# Side-chain preferences at a nanobody interface with Vibrio ParA

The starting design is a 122-residue nanobody modelled against the Vibrio chromosome partitioning protein ParA.

Target sequence: MNKSFSVLVGCFLLLGCIPEENENNKIILSEEDRQALESASTTKEQLTYLYQNFEPVLNRDDTLKGVDADENGIRDDIEEFINALMIPENERDFFRQNARYIQTVFDYDYTEGTEIDAEIAYAHAVKYDLVINCLIQLNLDWDDATGSRRMLDALTLNTKLRSQHYASYNKTLDGTAFEILEPTGDDCE

Starting design: QVQLQESGGGLVQPGGSLRLSCAASGFTLFDYAMSWVRQAPGEGREWVSAIQDDGNRKYYADSVKGRFTIARDNVKNTLYLLMDSLKSDDTAVYYCARGRGYIKDLDALDIWGQGTQVTVSS

Here is the predicted structure of the unmutated complex.
């Protein structure tokens, strides 16, 4: 019944057995992988390496939200990429905050483009200002951090369904003037 | 080589309109927040407008809200500022700049164009 690529399948008389994990569902770093990540000079380089070697881990189901088994607001496959990075934990938490923001864009259907849709889109979009203010608070290298965030966004928006949904969200925001949200020093989650 | 080049300035009467363009080379506009900043004669630089890297979060100084519109064209790698209902107080050199950090912090703008003159006079 259960399928597994790299995990021993065990079954008991009264319980169907599910492999604990499989190779395509988790990033398992070899010694070569760890050395490549440690030698990378930027987070962007680390993400490029992880994508090239672990791209099959990404969820491509015909669902917006994919799988979030521990209900922490981050799609499990995206969290695997974030956790595999060899970066400080505060930088990792910034990427988690951004991933949570992107995941919540899938909570609402913006496709009609009504005035109410635009009000909801605007209220949601303010959460991105918190992501940016957290980045400012951490004083990370801007090019690397923003490029890495955008690479992780691209990994999340990896199907036609997801990309079209995000595009409808963005279209609903078109023409809106935002008020600048001032950084407070408490902008990181 | 990373470069920004403004164009579209000129002389216009009060109430007139202009469209400024800022062509980027050596980098991709949609990777960055982009700003318009102006400097009137004898004055310091004043932040005017910005667009976030997502192309949708647009910001305006109070002095230009409702009159100016920021936009970008990712295919042409060009930033725009559409200026309507121009006033004599809008006379300035207008610069486009690439943003790193807090949008209104001019010290967070790392690449600047040469500027284009806008003169509003009757």
């Amino acid at each position: 019944m259960n399928k597994s690529f790299s995990v021993l399948v065990g079954c008991f008389l009264l319980l169907g057995c599910i492999p604990e994990e499989n190779e395509n569902n988790k990033i398992i770093l070899s010694e070569e992988d760890r050395q490549a990540l440690e030698s990378a000079s930027t987070t962007k380089e680390q993400l490029t390496y992880l994508y090239q070697n672990f791209e099959p881990v990404l969820n491509r189901d015909d669902t917006l939200k994919g799988v979030d088994a521990d209900e922490n607001g981050i799609r499990d496959d995206i969290e695997e990429f974030i956790n595999a990075l060899m970066i400080p934990e505060n930088e990792r938490d910034f990427f988690r905050q951004n991933a949570r923001y992107i995941q919540t864009v899938f909570d609402y259907d913006y496709t009609e483009g009504t005035e109410i849709d635009a009000e909801i889109a605007y209220a949601h979009a303010v959460k991105y200002d918190l992501v940016i203010n957290c980045l400012i608070q951490l004083n990370l290298d801007w090019d690397d951090a923003t490029g890495s965030r955008r690479m992780l966004d691209a990994l999340t928006l990896n199907t036609k369904l997801r990309s079209q949904h995000y595009a409808s969200y963005n279209k609903t925001l078109d023409g809106t003037a935002f008020e600048i949200l001032e950084p407070t020093g408490d902008d990181c989650e | 080589q990373v470069q920004l080049q403004e164009s579209g300035g000129g002389l216009v009467q009060p109430g007139g309109s202009l469209r400024l363009s800022c062509a980027a080379s050596g980098f991709t506009l949609f990777d960055y927040a982009m700003s318009w900043v102006r400097q009137a004669p004898g004055e310091g630089r004043e932040w005017v407008s910005a667009i976030q890297d997502d192309g949708n979060r647009k910001y305006y100084a109070d002095s230009v809200k409702g009159r100016f519109t920021i936009a970008r064209d990712n295919v042409k790698n060009t930033l725009y500022l559409l200026m309507d209902s121009l006033k004599s107080d809008d006379t300035a050199v207008y610069y486009c700049a690439r943003g790193r950090g807090y949008i209104k912090d001019l010290d967070a703008l790392d690449i600047w164009g040469q500027g284009t003159q806008v003169t509003v006079s009757s």

Every structure here is computed, and every statement about binding is inferred from those structures without measurement. Numbering is sequential along each chain and follows no antibody scheme.

The binder lies across several target helices and an adjoining loop. On the helices, binder D31, D53 and R100 form salt bridges with target R150, R149 and D143, respectively. Along the loop, binder K58 pairs backbones with target F178, while binder W47, Y59, Y102 and K104 gather around target I180. Each candidate is compared with the parent sequence, meaning the best design so far.

## CDR2 against the helices

The first candidate, D54->Q, replaces a CDR2 aspartate that has no lasting target contact. All told, this variant is predicted to bind more strongly, and it becomes the parent sequence. The glutamine rests against target R150, and binder D31 engages that arginine more fully. Removing a negative charge beside binder D53 may matter more than the added packing.

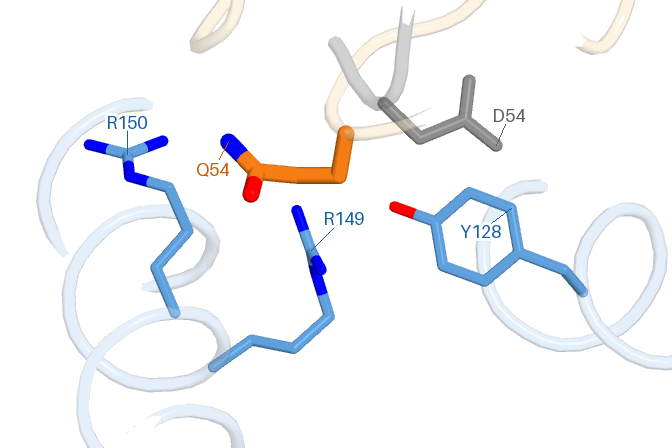
D54->Q near target Y128, R149 and R150, with the old side chain gray, the new one orange and target residues blue. Dashes in these pictures mark polar contacts in a single prediction; the description keeps to bonds found in a majority of the models.

R57->Q alters a CDR2 arginine that hydrogen-bonds to target Y101 and lies against A125, Y128 and F178. Predicted binding goes up, and the change is kept. Glutamine retains the packing with target A125 and F178 and hydrogen-bonds to D129 and the A125 backbone. A compact amide probably fits these polar partners better.

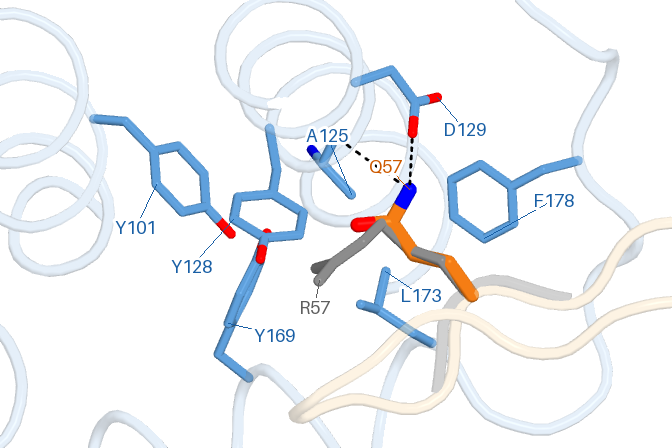
R57->Q among target Y101, A125, Y128, D129 and F178.

Q54->D/Q57->R/Y102->D reverses both changes and replaces a CDR3 tyrosine that covers target I180, E182 and P183. The combination seems strongly unfavorable to modelled binding and is discarded. Binder D102 only grazes target I136, losing the loop packing and a hydrogen bond to E182. Its share of the penalty cannot be separated from that of the reversions.

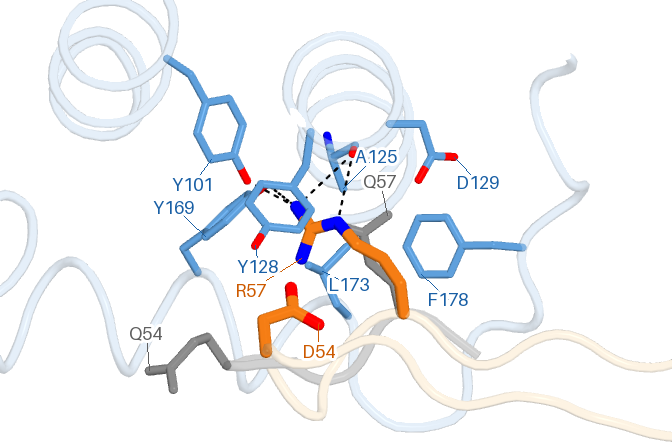
Q57->R and Q54->D, with target Y101, A125, Y128 and F178.

## Between the helices and the target loop

Y59->F removes the hydroxyl from a CDR2 residue that hydrogen-bonds to target D129 and lies along F178, E179 and I180. With this change, the modelled binder appears to hold about as tightly, and the parent sequence stands. Phenylalanine preserves the loop packing, while binder Q52 picks up a bond to target D129, which may make the hydroxyl dispensable.

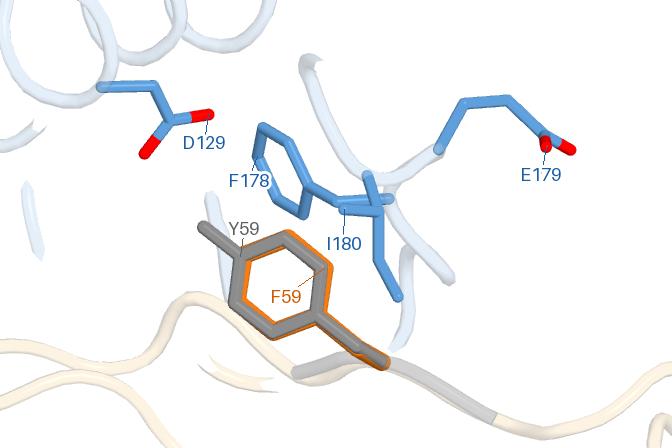
Y59->F beside target D129, F178, E179 and I180.

Q54->G deletes the side chain resting on target R150. The computed verdict is an impaired binder, so glutamine stays. Glycine makes no persistent contact, and binder N56 loses a backbone hydrogen bond to target N170. A second glycine next to binder G55 may leave the turn too flexible.

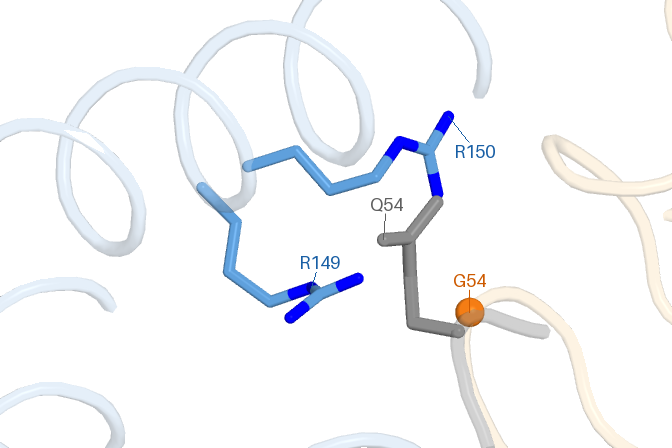
Q54->G near target R149 and R150.

Y59->H/R100->T/Y102->W changes two tyrosines on the target loop, along with the CDR3 arginine that meets target W142 and D143. The set is predicted to be highly detrimental and is dropped. Both new rings still reach the loop, but the tyrosines' hydrogen bonds to target D129 and E182 disappear. Threonine touches target W142 without pairing with D143. The missing salt bridge is a plausible contributor, although no single change is isolated.

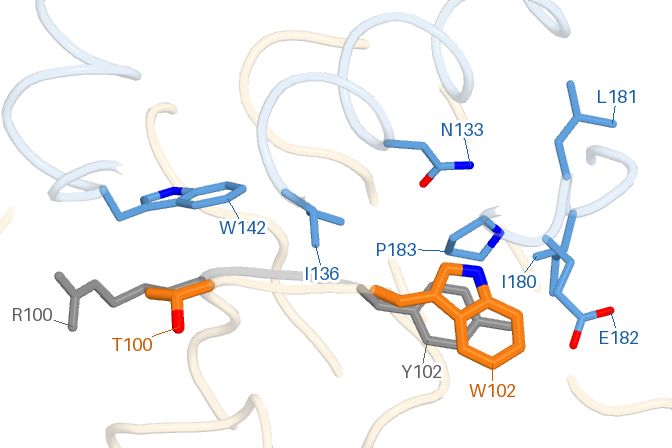
Y102->W and R100->T, with target W142, I180, E182 and P183.

## CDR3 and the helical face

G101->L adds bulk to a CDR3 position that only brushes target I136 and W142. Overall, the variant is predicted to bind far more weakly, and glycine is retained. Leucine makes only marginal contact with target I180. Binder K104 gains a salt bridge to target E182, but binder R100 loses its bridge to target D143. Glycine probably permits a CDR3 placement that leucine disturbs.

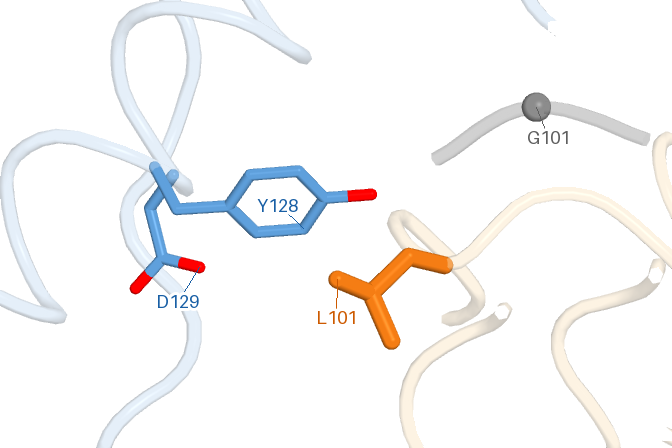
G101->L with target Y128 and D129, the old binder superimposed on the new pose.

Q52->R/G99->V/R100->K spans CDR2 and CDR3. Binder Q52 lightly touches target Y128, D129 and I132, binder G99 skims target W142, and binder R100 holds the salt bridge to target D143. Computed binding rises, and all three changes enter the parent sequence. The new arginine lies against target Y128 and I132 and pairs with D129. Valine adds little contact, and lysine preserves the interactions at position 100. Arginine's long, charged side chain suits an acid flanked by nonpolar surface, but the gain belongs to the set as a whole.

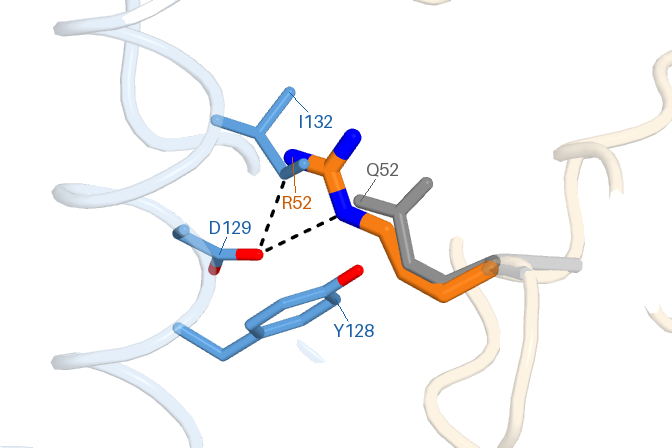
Q52->R beside target Y128, D129 and I132.

D53->G/N56->V/Y102->H replaces an aspartate bonded to target Y128 and R149, an asparagine bonded to target N170 and D174, and the CDR3 tyrosine on the target loop. In the model, this combination seems very unfavorable to binding, and it is set aside. Glycine reaches target Y128 through its backbone but cannot pair with R149. Valine trades hydrogen bonds for packing against target N170 and L173, while histidine contacts target I136, P183 and the L181 backbone. Binder Q57 also loses its hydrogen bonds, so erosion of the CDR2 polar network is a possible cause.

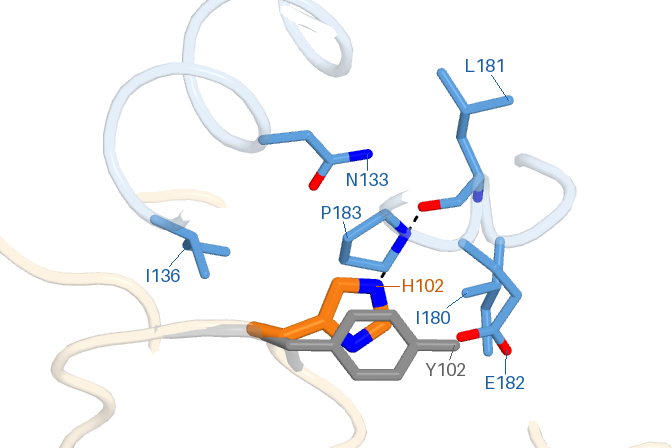
Y102->H among target I136, I180, L181, E182 and P183.

## Polar contacts of CDR1 and CDR2

K58->N changes the residue whose backbone pairs with target F178. With asparagine, the binder is expected to hold about as tightly, and lysine stays. The backbone hydrogen bond survives, consistent with a contact that depends little on the side chain.

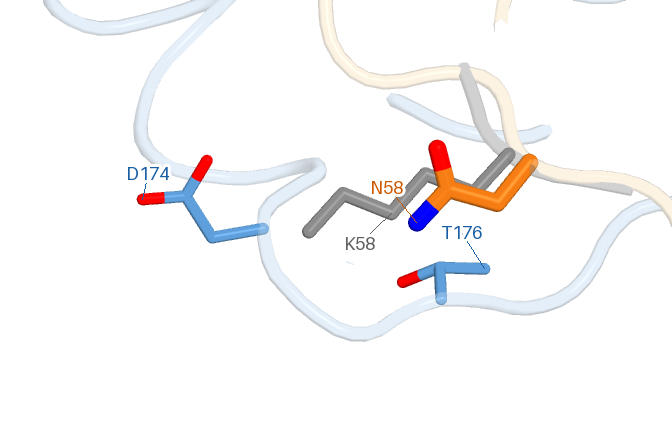
K58->N near target D174 and T176.

D53->N neutralizes the aspartate that hydrogen-bonds to target Y128 and pairs with R149. The predicted result is a poorer binder, which is not carried forward. Asparagine keeps only glancing contact, and binder Q54 shifts from target R150 toward Y128, R149 and D153. Because the two side chains are similar in size, the loss points to a need for the charge.

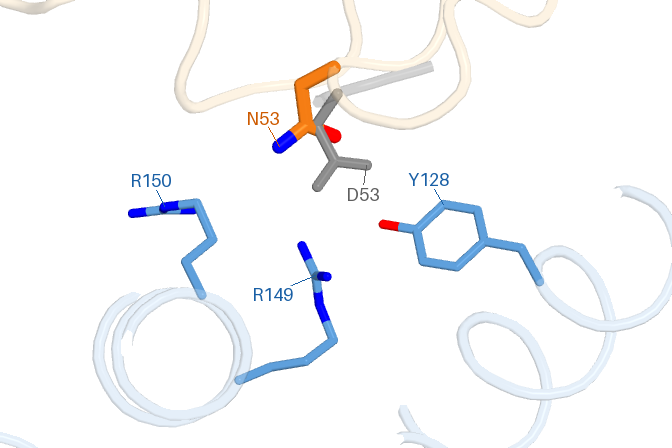
D53->N beside target Y128, R149 and R150.

Q54->N shortens the amide lying against target R150. Relative to the parent sequence, the change is likely neutral for computed binding, and it is not adopted. Asparagine merely skims target Y128 and N170, which suggests that the R150 packing is not essential.

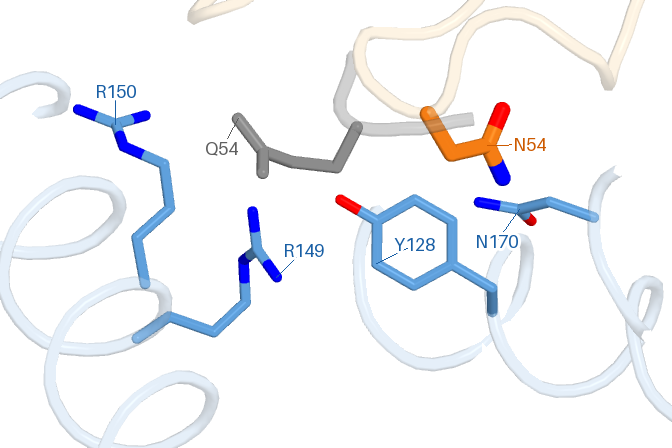
Q54->N with target Y128, R149, R150 and N170.

D31->N removes the CDR1 charge paired with target R150. On balance, the variant is predicted to bind no differently, and aspartate remains. Asparagine keeps the packing and backbone bond and replaces the salt bridge with a hydrogen bond. Unlike position 53, this site apparently accepts a neutral partner for its arginine.

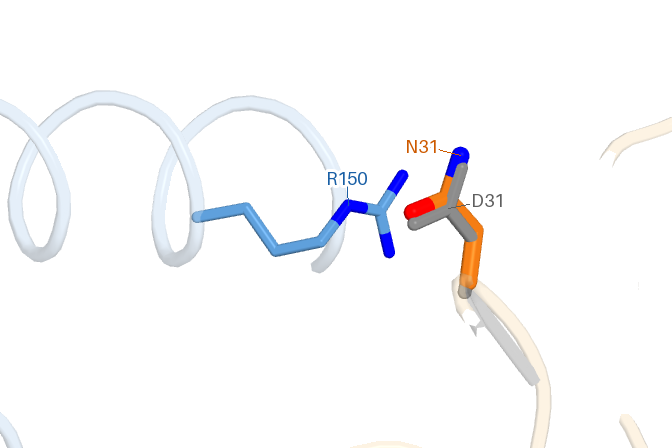
D31->N against target R150.

G55->E adds an acid where CDR2 scarcely reaches target N170. Predicted binding stays put, as does the parent sequence. Glutamate hydrogen-bonds to target Y101 and Y166 and lies against these tyrosines and Y128, while binder Q57 loses its bond to target D129. That loss, or the cost of partly burying a charge, may offset the new contacts.

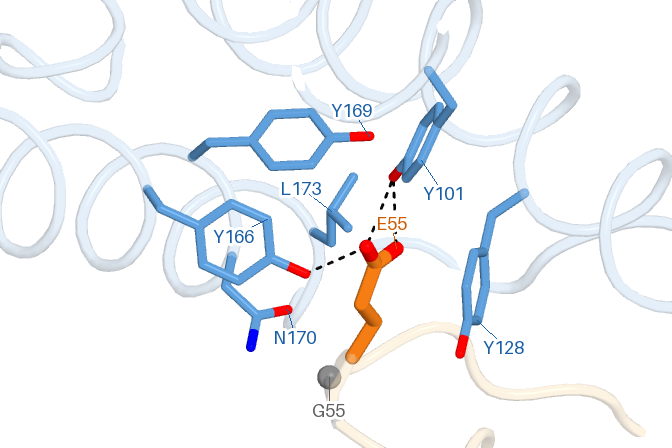
G55->E among target Y101, Y128, Y166 and N170.

## Side-chain reach in CDR2 and CDR3

Q54->D/Q57->N/L109->I alters the glutamine on target R150, the glutamine touching target A125, D129 and F178, and a CDR3 leucine without stable target contact. The combination is predicted to be detrimental and is rejected. Binder D54 pairs with target R149 but sits near the like charge of target D153. Binder N57 keeps only the packing with target F178, and isoleucine remains out of contact. Charge repulsion and an amide too short for its hydrogen bonds could both contribute.

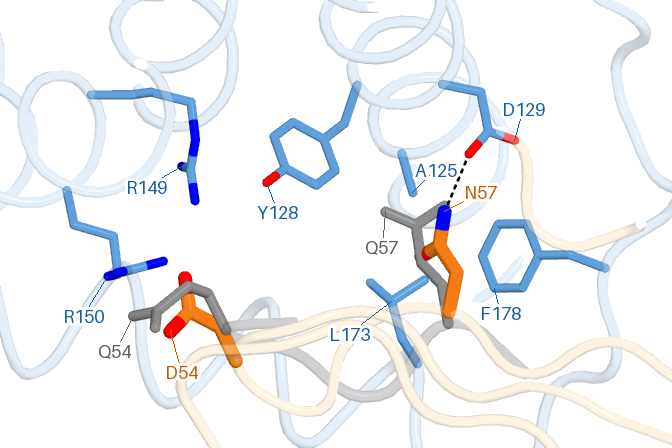
Q57->N and Q54->D, with target A125, D129, R149, R150 and F178.

Y102->N removes the ring covering target I180, E182 and P183. The change seems inconsequential for modelled binding, and tyrosine is retained. Asparagine still touches target P183 and hydrogen-bonds to E182, perhaps compensating for the lost surface. The earlier combined losses involving position 102 therefore do not establish a need for tyrosine.

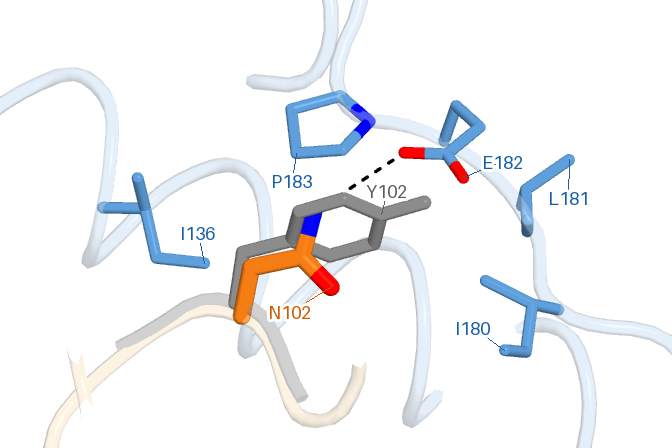
Y102->N beside target I180, E182 and P183.

Q54->S puts a small hydroxyl side chain in place of the glutamine on target R150. With serine, the binder appears to bind about as tightly in the model, and the parent sequence is unchanged. Serine, like glycine, has no sustained target contact, so direct contacts do not explain their different outcomes. An effect on backbone flexibility remains plausible.

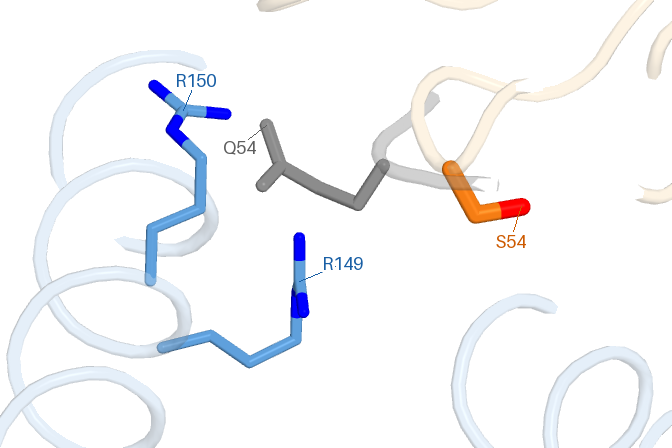
Q54->S near target R149 and R150.

## The interface as a whole

The best design carries Q52->R/D54->Q/R57->Q/G99->V/R100->K. It is predicted to bind far better than the starting design, and its interface is modelled with confidence.

Final design: QVQLQESGGGLVQPGGSLRLSCAASGFTLFDYAMSWVRQAPGEGREWVSAIRDQGNQKYYADSVKGRFTIARDNVKNTLYLLMDSLKSDDTAVYYCARVKGYIKDLDALDIWGQGTQVTVSS

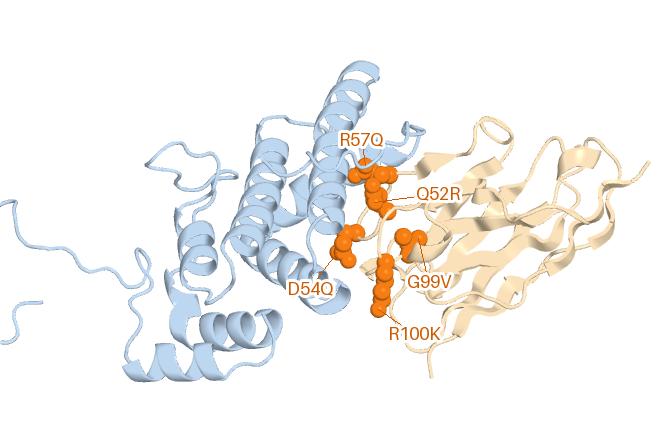
The final complex, with the target pale blue, the binder pale orange and side chains that differ from the start as orange spheres.

The predictions favor a binder that matches the charges on the ParA helices: an acid at position 53 for target R149, lysine or arginine at 100 for target D143, and arginine at 52 for target D129, the last supported only in combination. Binder position 57 favors glutamine, which reaches target A125 and D129. Position 54 favors a neutral polar side chain, with glutamine, asparagine and serine faring alike.

Along the target loop, the favored designs keep backbone pairing at binder position 58 and an aromatic ring at 59. Asparagine is tolerated singly at 31, 58 and 102, and the extra contacts of glutamate at 55 bring no predicted gain. The predictions argue against neutralizing binder D53, placing aspartate or glycine at 54, replacing G101 with a bulky residue such as leucine, or removing several polar contacts at once.